The target is the IS66 family insertion sequence element accessory protein TnpB from Lactobacillaceae, possibly just one domain of it. Its site centres on a largely hydrophobic strand, flanked by other strands, loops and helices. The binder is a nanobody, numbered sequentially along the chain.

Target sequence: MFPNINNMKIYLICGKTDLRKGIDGLAALVTEAFSLDAYDNAIFLFCGTRSNRFKALYWNKTGFVLQAH

Starting nanobody: QVQLQESGGGLVQAGGSLRLSCAASGRTDSIKYMGWFRKAPGKEREFVAAIIWSVGNTYYADSVKGRFAFSRDNAKNTVYLQMNSLKPEDTAVYYCVAVTKNGMTNIKRPKDGYWGQGTQVTVSS

A model of the two together, with the target as the first chain:
Amino acid sequence: MFPNINNMKIYLICGKTDLRKGIDGLAALVTEAFSLDAYDNAIFLFCGTRSNRFKALYWNKTGFVLQAH
Amino acid sequence: QVQLQESGGGLVQAGGSLRLSCAASGRTDSIKYMGWFRKAPGKEREFVAAIIWSVGNTYYADSVKGRFAFSRDNAKNTVYLQMNSLKPEDTAVYYCVAVTKNGMTNIKRPKDGYWGQGTQVTVSS
């Protein structure tokens, strides 16, 4: 159940991301790398190197939302 | 390292359908993402659709959502773009792209991808 991607940037992050991180850990990665202006209209898809799983993180105007798949 | 070959373009009347193919060869085990983009005369290249390789999730531009379907052949390193209900504004050269690099990629504006040569789609009114 993803937000409407029409006006959003979509970043795919592959490689060294630890998918066991919860919402606070993944949000920290985003806020350390991006200003609010950069992440306010973006969704971040974190995928592991070998799994059929990913996590989607986005800012919904009041906080980060994490969805696992 | 990765080579891409598009096919399936052509001339079709508005309301018609075409199926594009993109065959990948070379170091295809490193592919993280594949996408379709299009370039119309006088316009910048625009995002059409993407597939996340490891999980199979797809994303579409609003202008094609519900009309185009991106799929992957289970057995092959080939992806397809099924284009239905075509409109004259869909006329463009269509390109596939593959990204193999670890790290972060904006899937709507990839910087370090391998691109095919493109296939022309022309939709007549």
């Amino acid at each position: 159940m993803f937000p409407n991607i029409n006006n959003m940037k979509i970043y795919l992050i592959c490689g060294k991301t630890d998918l066991r991180k919860g919402i606070d850990g993944l949000a920290a990665l985003v806020t350390e790398a991006f200003s609010l202006d950069a992440y306010d209209n973006a969704i971040f898809l974190f995928c592991g190197t070998r799994s059929n799983r990913f996590k989607a993180l986005y800012w919904n105007k009041t906080g980060f939302v994490l969805q696992a798949h | 390292q990765v080579q891409l070959q598009e096919s399936g373009g052509g001339l079709v009347q508005a309301g018609g359908s075409l199926r594009l193919s993109c065959a990948a060869s070379g170091r295809t085990d490193s592919i993280k993402y594949m996408g379709w983009f299009r370039k119309a005369p006088g316009k910048e290249r625009e995002f059409v659709a993407a597939i996340i390789w490891s999980v199979g999730n797809t994303y579409y531009a609003d202008s094609v959502k519900g009309r185009f379907a991106f799929s992957r052949d289970n057995a092959k390193n080939t992806v397809y773009l099924q284009m239905n209900s075509l409109k004259p504004e869909d006329t463009a050269v269509y390109y596939c792209v593959a990204v193999t690099k670890n790290g972060m990629t904006n899937i709507k504006r990839p910087k370090d991808g391998y691109w095919g040569q493109g296939t022309q789609v022309t939709v007549s009114s």

The nanobody's CDR3 runs alongside the target's strand, forming backbone hydrogen bonds with Ile10, Leu12 and Cys14, while CDR2 covers the target's Leu45 and Phe54. Each round edits the template, the best design so far. Structures and effects alike come from a model's assessment of the interface, so nothing here is measured.

## Round 1: Bulk in CDR3

What happens with tryptophan in place of Asn102, phenylalanine in place of Gly103 and valine in place of Thr105? The nanobody is predicted to bind far worse. In the template, these CDR3 residues respectively touch the target's Gly15 and bond to the backbones of Cys14 and Leu12. The variant cannot be placed reliably. Added bulk may crowd the paired backbones, but no edit is isolated.

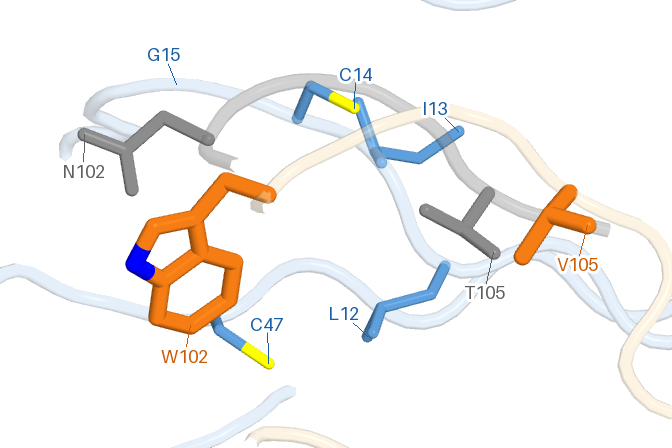
Tryptophan at 102 and valine at 105 near the target's Leu12 to Gly15, with old side chains gray, new ones orange and target residues blue. Dashes in these pictures mark polar contacts in a single prediction; the description keeps to bonds found in a majority of the models.

## Round 2: Position 106

How does threonine in place of Asn106 fare? Predicted binding is far worse. This CDR3 asparagine rests against the target's Tyr11, and without it the model finds no dependable arrangement. Both side chains are polar, so asparagine's shape may matter, though the contacts do not show why.

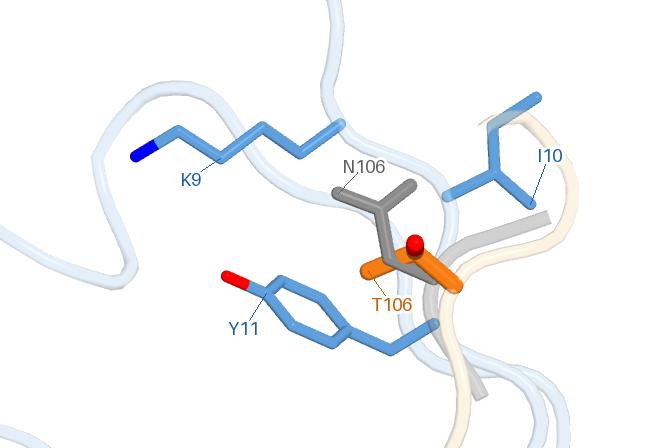
Threonine at 106 beside the target's Lys9, Ile10 and Tyr11.

## Round 3: Flexible hydrophobes

What about methionine in place of both Asn102 and Asn106, with leucine in place of Gly103? This CDR3 is predicted to bind far worse. The original residues meet the target's Gly15, Tyr11 and Cys14, while the variant's position is uncertain. Losing Asn106 could be enough, given round 2.

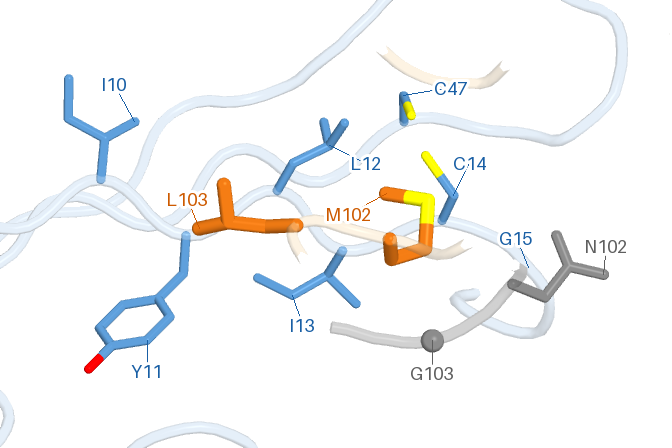
Methionine at 102 and leucine at 103, laid onto the template's pose near the target's Ile10 to Gly15.

## Round 4: Positions 57, 102 and 107

Does anything change with isoleucine in place of Asn57, tryptophan in place of Asn102 and tyrosine in place of Ile107? Modelled binding becomes far worse, and no trustworthy complex emerges. Originally, CDR2's Asn57 touches the target's Phe54, Asn102 touches Gly15, and CDR3's Ile107 both bonds to and leans on Ile10. A ring at 107 may fit poorly, although any edit could be responsible.

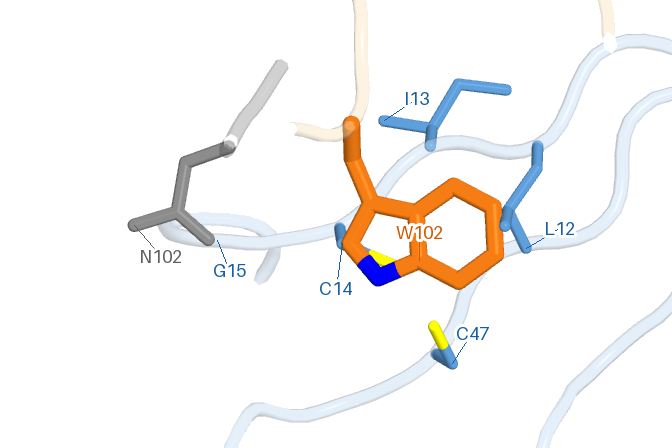
Tryptophan at 102, laid onto the template's pose near the target's Leu12 to Gly15 and Cys47.

## Round 5: Polar side chains

What follows from serine in place of Ile52, glutamine in place of Gly103 and threonine in place of Lys108? The design is predicted to bind far worse, with its placement unresolved. CDR2's Ile52 normally covers the target's Leu12 and Leu45, and CDR3's Lys108 bonds to the backbone of Ile5 and Met8. Shorter residues plausibly give up both roles, and Gly103's bond to Cys14 is also at stake.

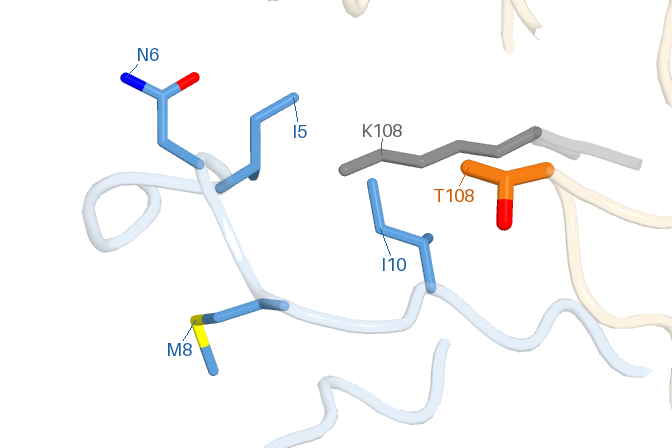
Threonine at 108 near the target's Ile5, Asn6, Met8 and Ile10.

## Round 6: An edit in each loop

How does the nanobody take tyrosine in place of Lys32, glutamate in place of Ser54 and isoleucine in place of Thr105? It is predicted to bind better, and this becomes the template. CDR1's Tyr32 keeps the contact with the target's Cys14 and adds Gly15. CDR2's Glu54, like the serine, only grazes the target, but now nears Lys16. CDR3's Ile105 retains the backbone bond to Leu12 and adds side-chain contact with Leu12 and Cys14.

This extra hydrophobic cover may outweigh contacts lost by the nanobody's Ile52 and Lys108, though the credit cannot be divided.

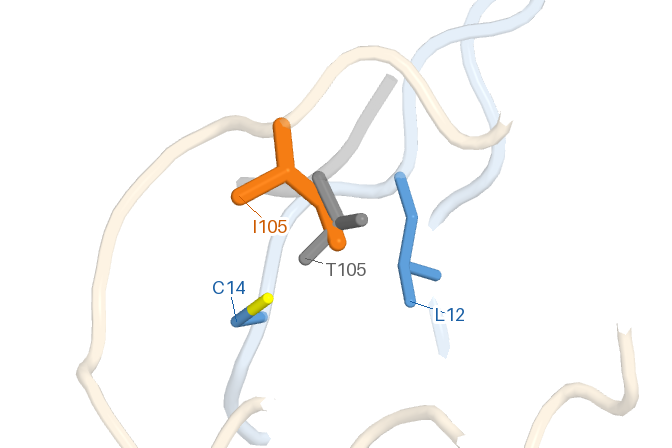
Isoleucine at 105 beside the target's Leu12 and Cys14.

## Round 7: Position 57

What does leucine in place of Asn57 do? Predicted binding stays about the same, so the template stands. Either CDR2 residue lies against the target's Phe54, and the more hydrophobic one finds no additional partner.

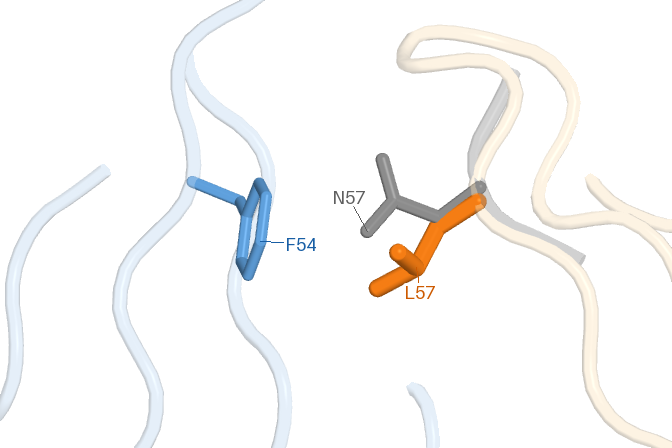
Leucine at 57 beside the target's Phe54.

## Round 8: Charges and a methyl group

What comes of aspartate in place of Asn57, arginine in place of Lys101 and alanine in place of Gly103? The variant is predicted to bind worse and lacks a reliable pose. In the template, CDR3's Lys101 only brushes the target's Cys14. Likelier suspects are a charge beside the target's Phe54 or a methyl group where Gly103 bonds to Cys14.

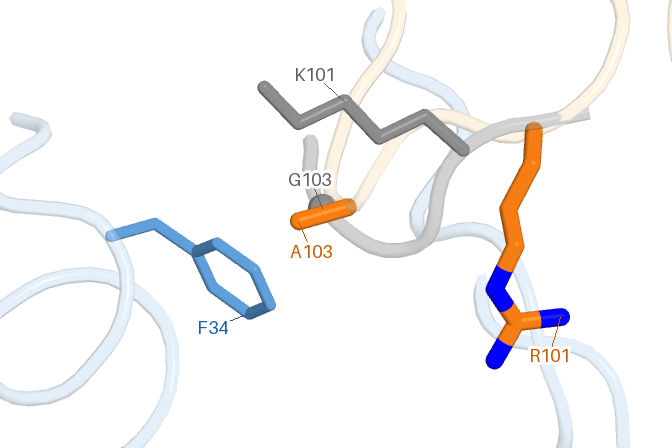
Alanine at 103 and arginine at 101, shown with the target's Phe34.

## Round 9: Position 104

What is the effect of tyrosine in place of Met104? The nanobody is predicted to bind far better, making this the new template. The CDR3 methionine touches the target's Tyr11, Ile13, Phe34 and Phe44, whereas tyrosine exchanges Phe44 for Leu36. A broad, rigid ring probably suits this aromatic and aliphatic patch better than a flexible chain. The nanobody's Lys108 also regains its bond to the target's Ile5.

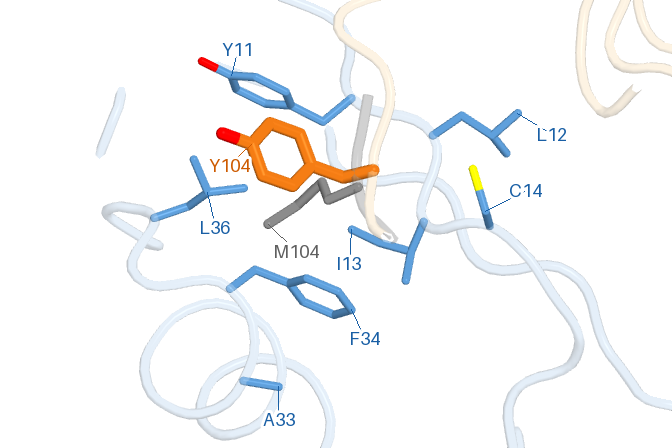
Tyrosine at 104 among the target's Tyr11, Ile13, Phe34 and Leu36.

## Round 10: Position 102

Does leucine in place of Asn102 matter? Modelled binding hardly moves, and the edit is dropped. This CDR3 asparagine now only skims the target's Cys14, and leucine merely skims Cys14 and Gly15, apparently burying little surface.

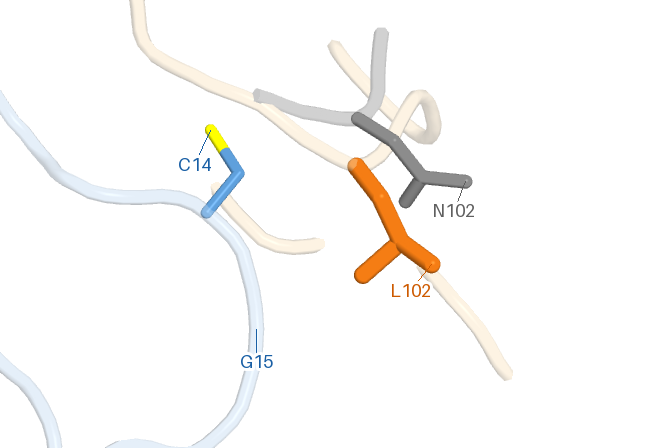
Leucine at 102 near the target's Cys14 and Gly15.

## Round 11: A ring at 102

And tyrosine in place of Asn102? Predicted binding is essentially unchanged, as is the template. The ring sits more firmly against the target's Cys14, but the nanobody's Tyr59 leaves Ile5, and Glu54 loses the salt bridge it makes to Lys16 in the template. Gain and loss may cancel.

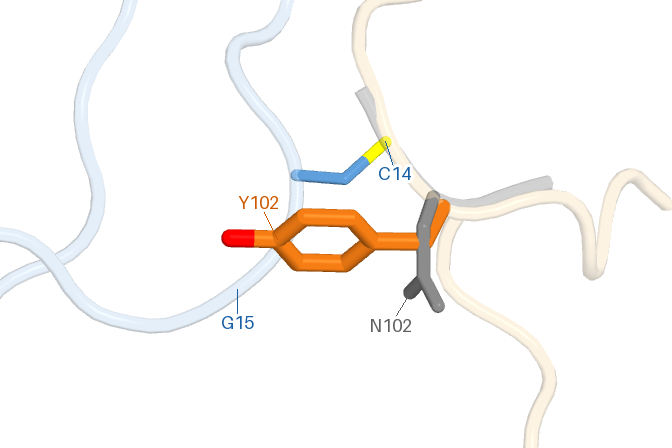
Tyrosine at 102 near the target's Cys14 and Gly15.

## Round 12: Positions 54, 103 and 107

Where do aspartate in place of Glu54, methionine in place of Gly103 and threonine in place of Ile107 lead? The result is predicted to bind far worse, with no credible placement. Shorter aspartate may miss the target's Lys16, methionine may disturb the backbone bond to Cys14, and threonine offers Ile10 less hydrophobic surface. These possibilities cannot be separated.

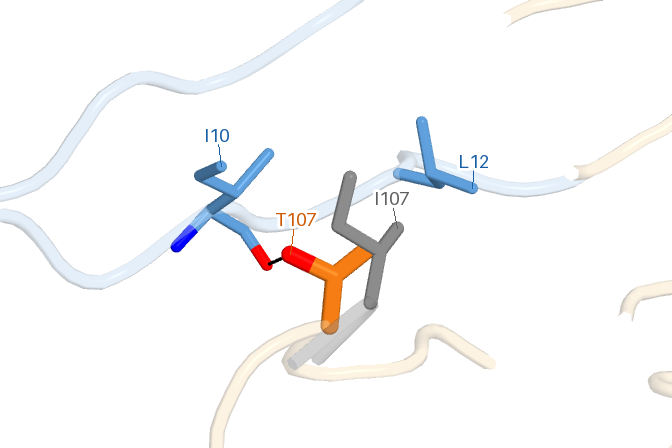
Threonine at 107 near the target's Ile10 and Leu12.

## Round 13: Positions 55, 57 and 102

How do isoleucine in place of Val55, leucine in place of Asn57 and glycine in place of Asn102 perform together? They give a design predicted to bind better, which becomes the template. CDR2's Ile55 keeps valine's contacts with the target's Asn52 and Phe54 and extends to Cys47. Leu57 stays against Phe54, and Gly102 remains marginal at Cys14. Since Leu57 alone was neutral earlier, the longer reach at 55 or a more flexible CDR3 may be responsible.

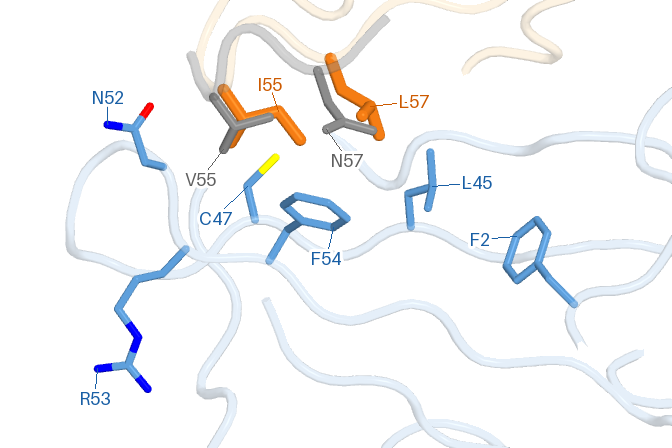
Isoleucine at 55 and leucine at 57 near the target's Cys47, Asn52 and Phe54.

## Round 14: Position 54

What happens with isoleucine in place of Glu54? Predicted binding is worse, so glutamate stays. This CDR2 position trades its salt bridge with the target's Lys16 for contact with Cys47. The charge pair seems to be worth more than the hydrophobic contact.

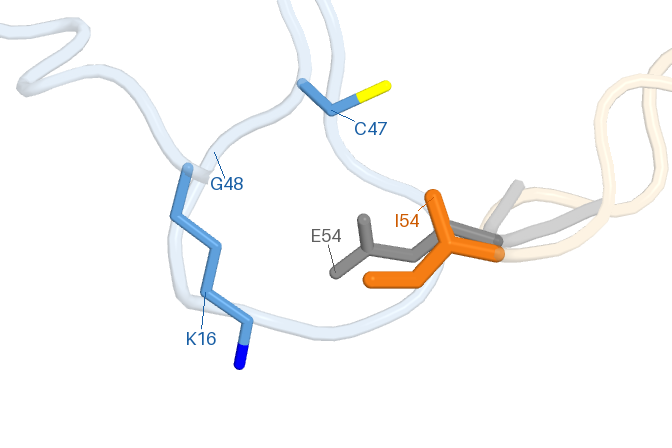
Isoleucine at 54 near the target's Lys16 and Cys47.

## Round 15: Smaller side chains

What of threonine in place of both Tyr32 and Lys108, with valine in place of Ile107? The nanobody is predicted to bind worse, and the template stays. Val107 preserves isoleucine's contacts with the target's Ile10, but Thr32 only grazes Cys14, where tyrosine sat firmly. Thr108 loses lysine's bonds to the backbone of Ile5, Asn6 and Met8. Lost reach at 32 and 108 is a plausible cause.

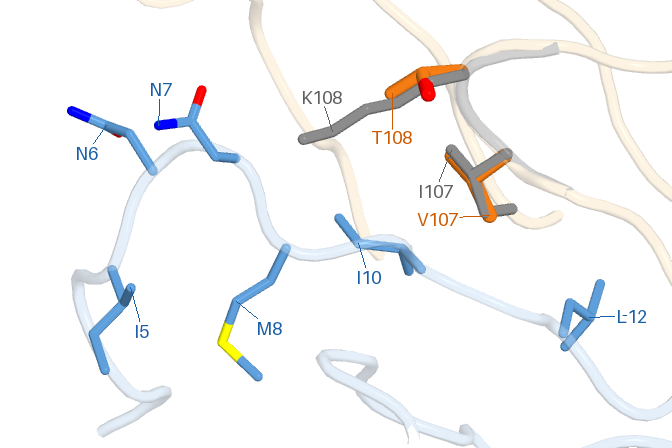
Threonine at 108 and valine at 107 near the target's Ile5 to Met8 and Ile10.

## Round 16: Positions 57, 59 and 104

What results from isoleucine in place of Leu57, glycine in place of Tyr59 and lysine in place of Tyr104? Modelled binding is far worse, and the complex is poorly defined. In the template, Leu57 touches the target's Phe54, CDR2's Tyr59 covers Ile5, Ile10 and Leu45, and Tyr104 meets Tyr11, Phe34 and Leu36. Removing both rings and putting a charge at a hydrophobic patch probably both contribute.

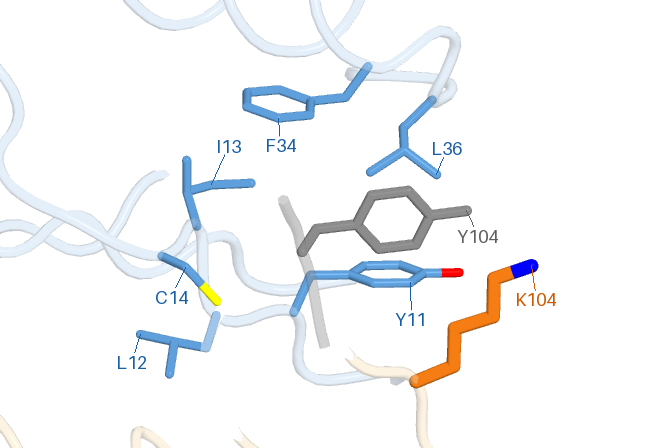
Lysine at 104, laid onto the template's pose near the target's Tyr11, Phe34 and Leu36.

## What the target wants

The best design comes from round 13 and carries Tyr32, Glu54, Ile55, Leu57, Gly102, Tyr104 and Ile105. It is predicted to bind far better than the start, with a confidently modelled interface.

Final nanobody: QVQLQESGGGLVQAGGSLRLSCAASGRTDSIYYMGWFRKAPGKEREFVAAIIWEIGLTYYADSVKGRFAFSRDNAKNTVYLQMNSLKPEDTAVYYCVAVTKGGYINIKRPKDGYWGQGTQVTVSS

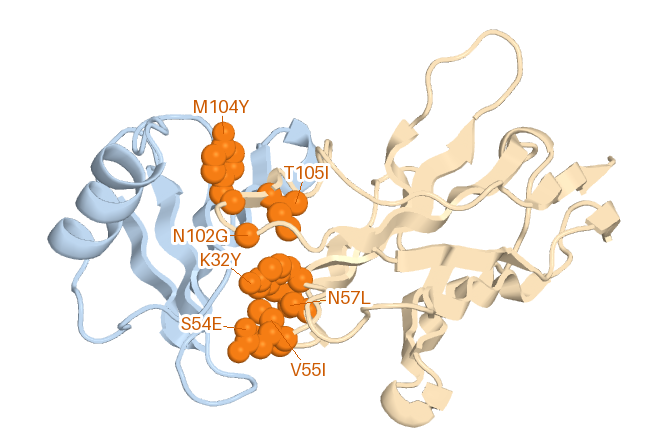
The final complex, with the target pale blue, the nanobody pale orange and side chains that differ from the start as orange spheres.

The predictions favor a CDR3 whose backbone pairs with the target's Ile10, Leu12 and Cys14 through binder positions 107, 105 and 103. Single edits support tyrosine at 104 against the target's Tyr11, Phe34 and Leu36, asparagine at 106 beside Tyr11, and glutamate at 54 facing Lys16.

Combined edits suggest, less firmly, isoleucine at binder positions 55, 105 and 107, tyrosine at 32 and 59 for hydrophobic cover, and lysine at 108 to reach the target's backbone. Position 102 accepts several side chains, and 57 takes asparagine or leucine.

The predictions discourage threonine at 106, swapping the charge at 54 for a hydrophobe, and shrinking the side chains that reach the target. Gly103 also looks worth keeping, since every variant replacing it is predicted to bind worse, although each carries other edits too.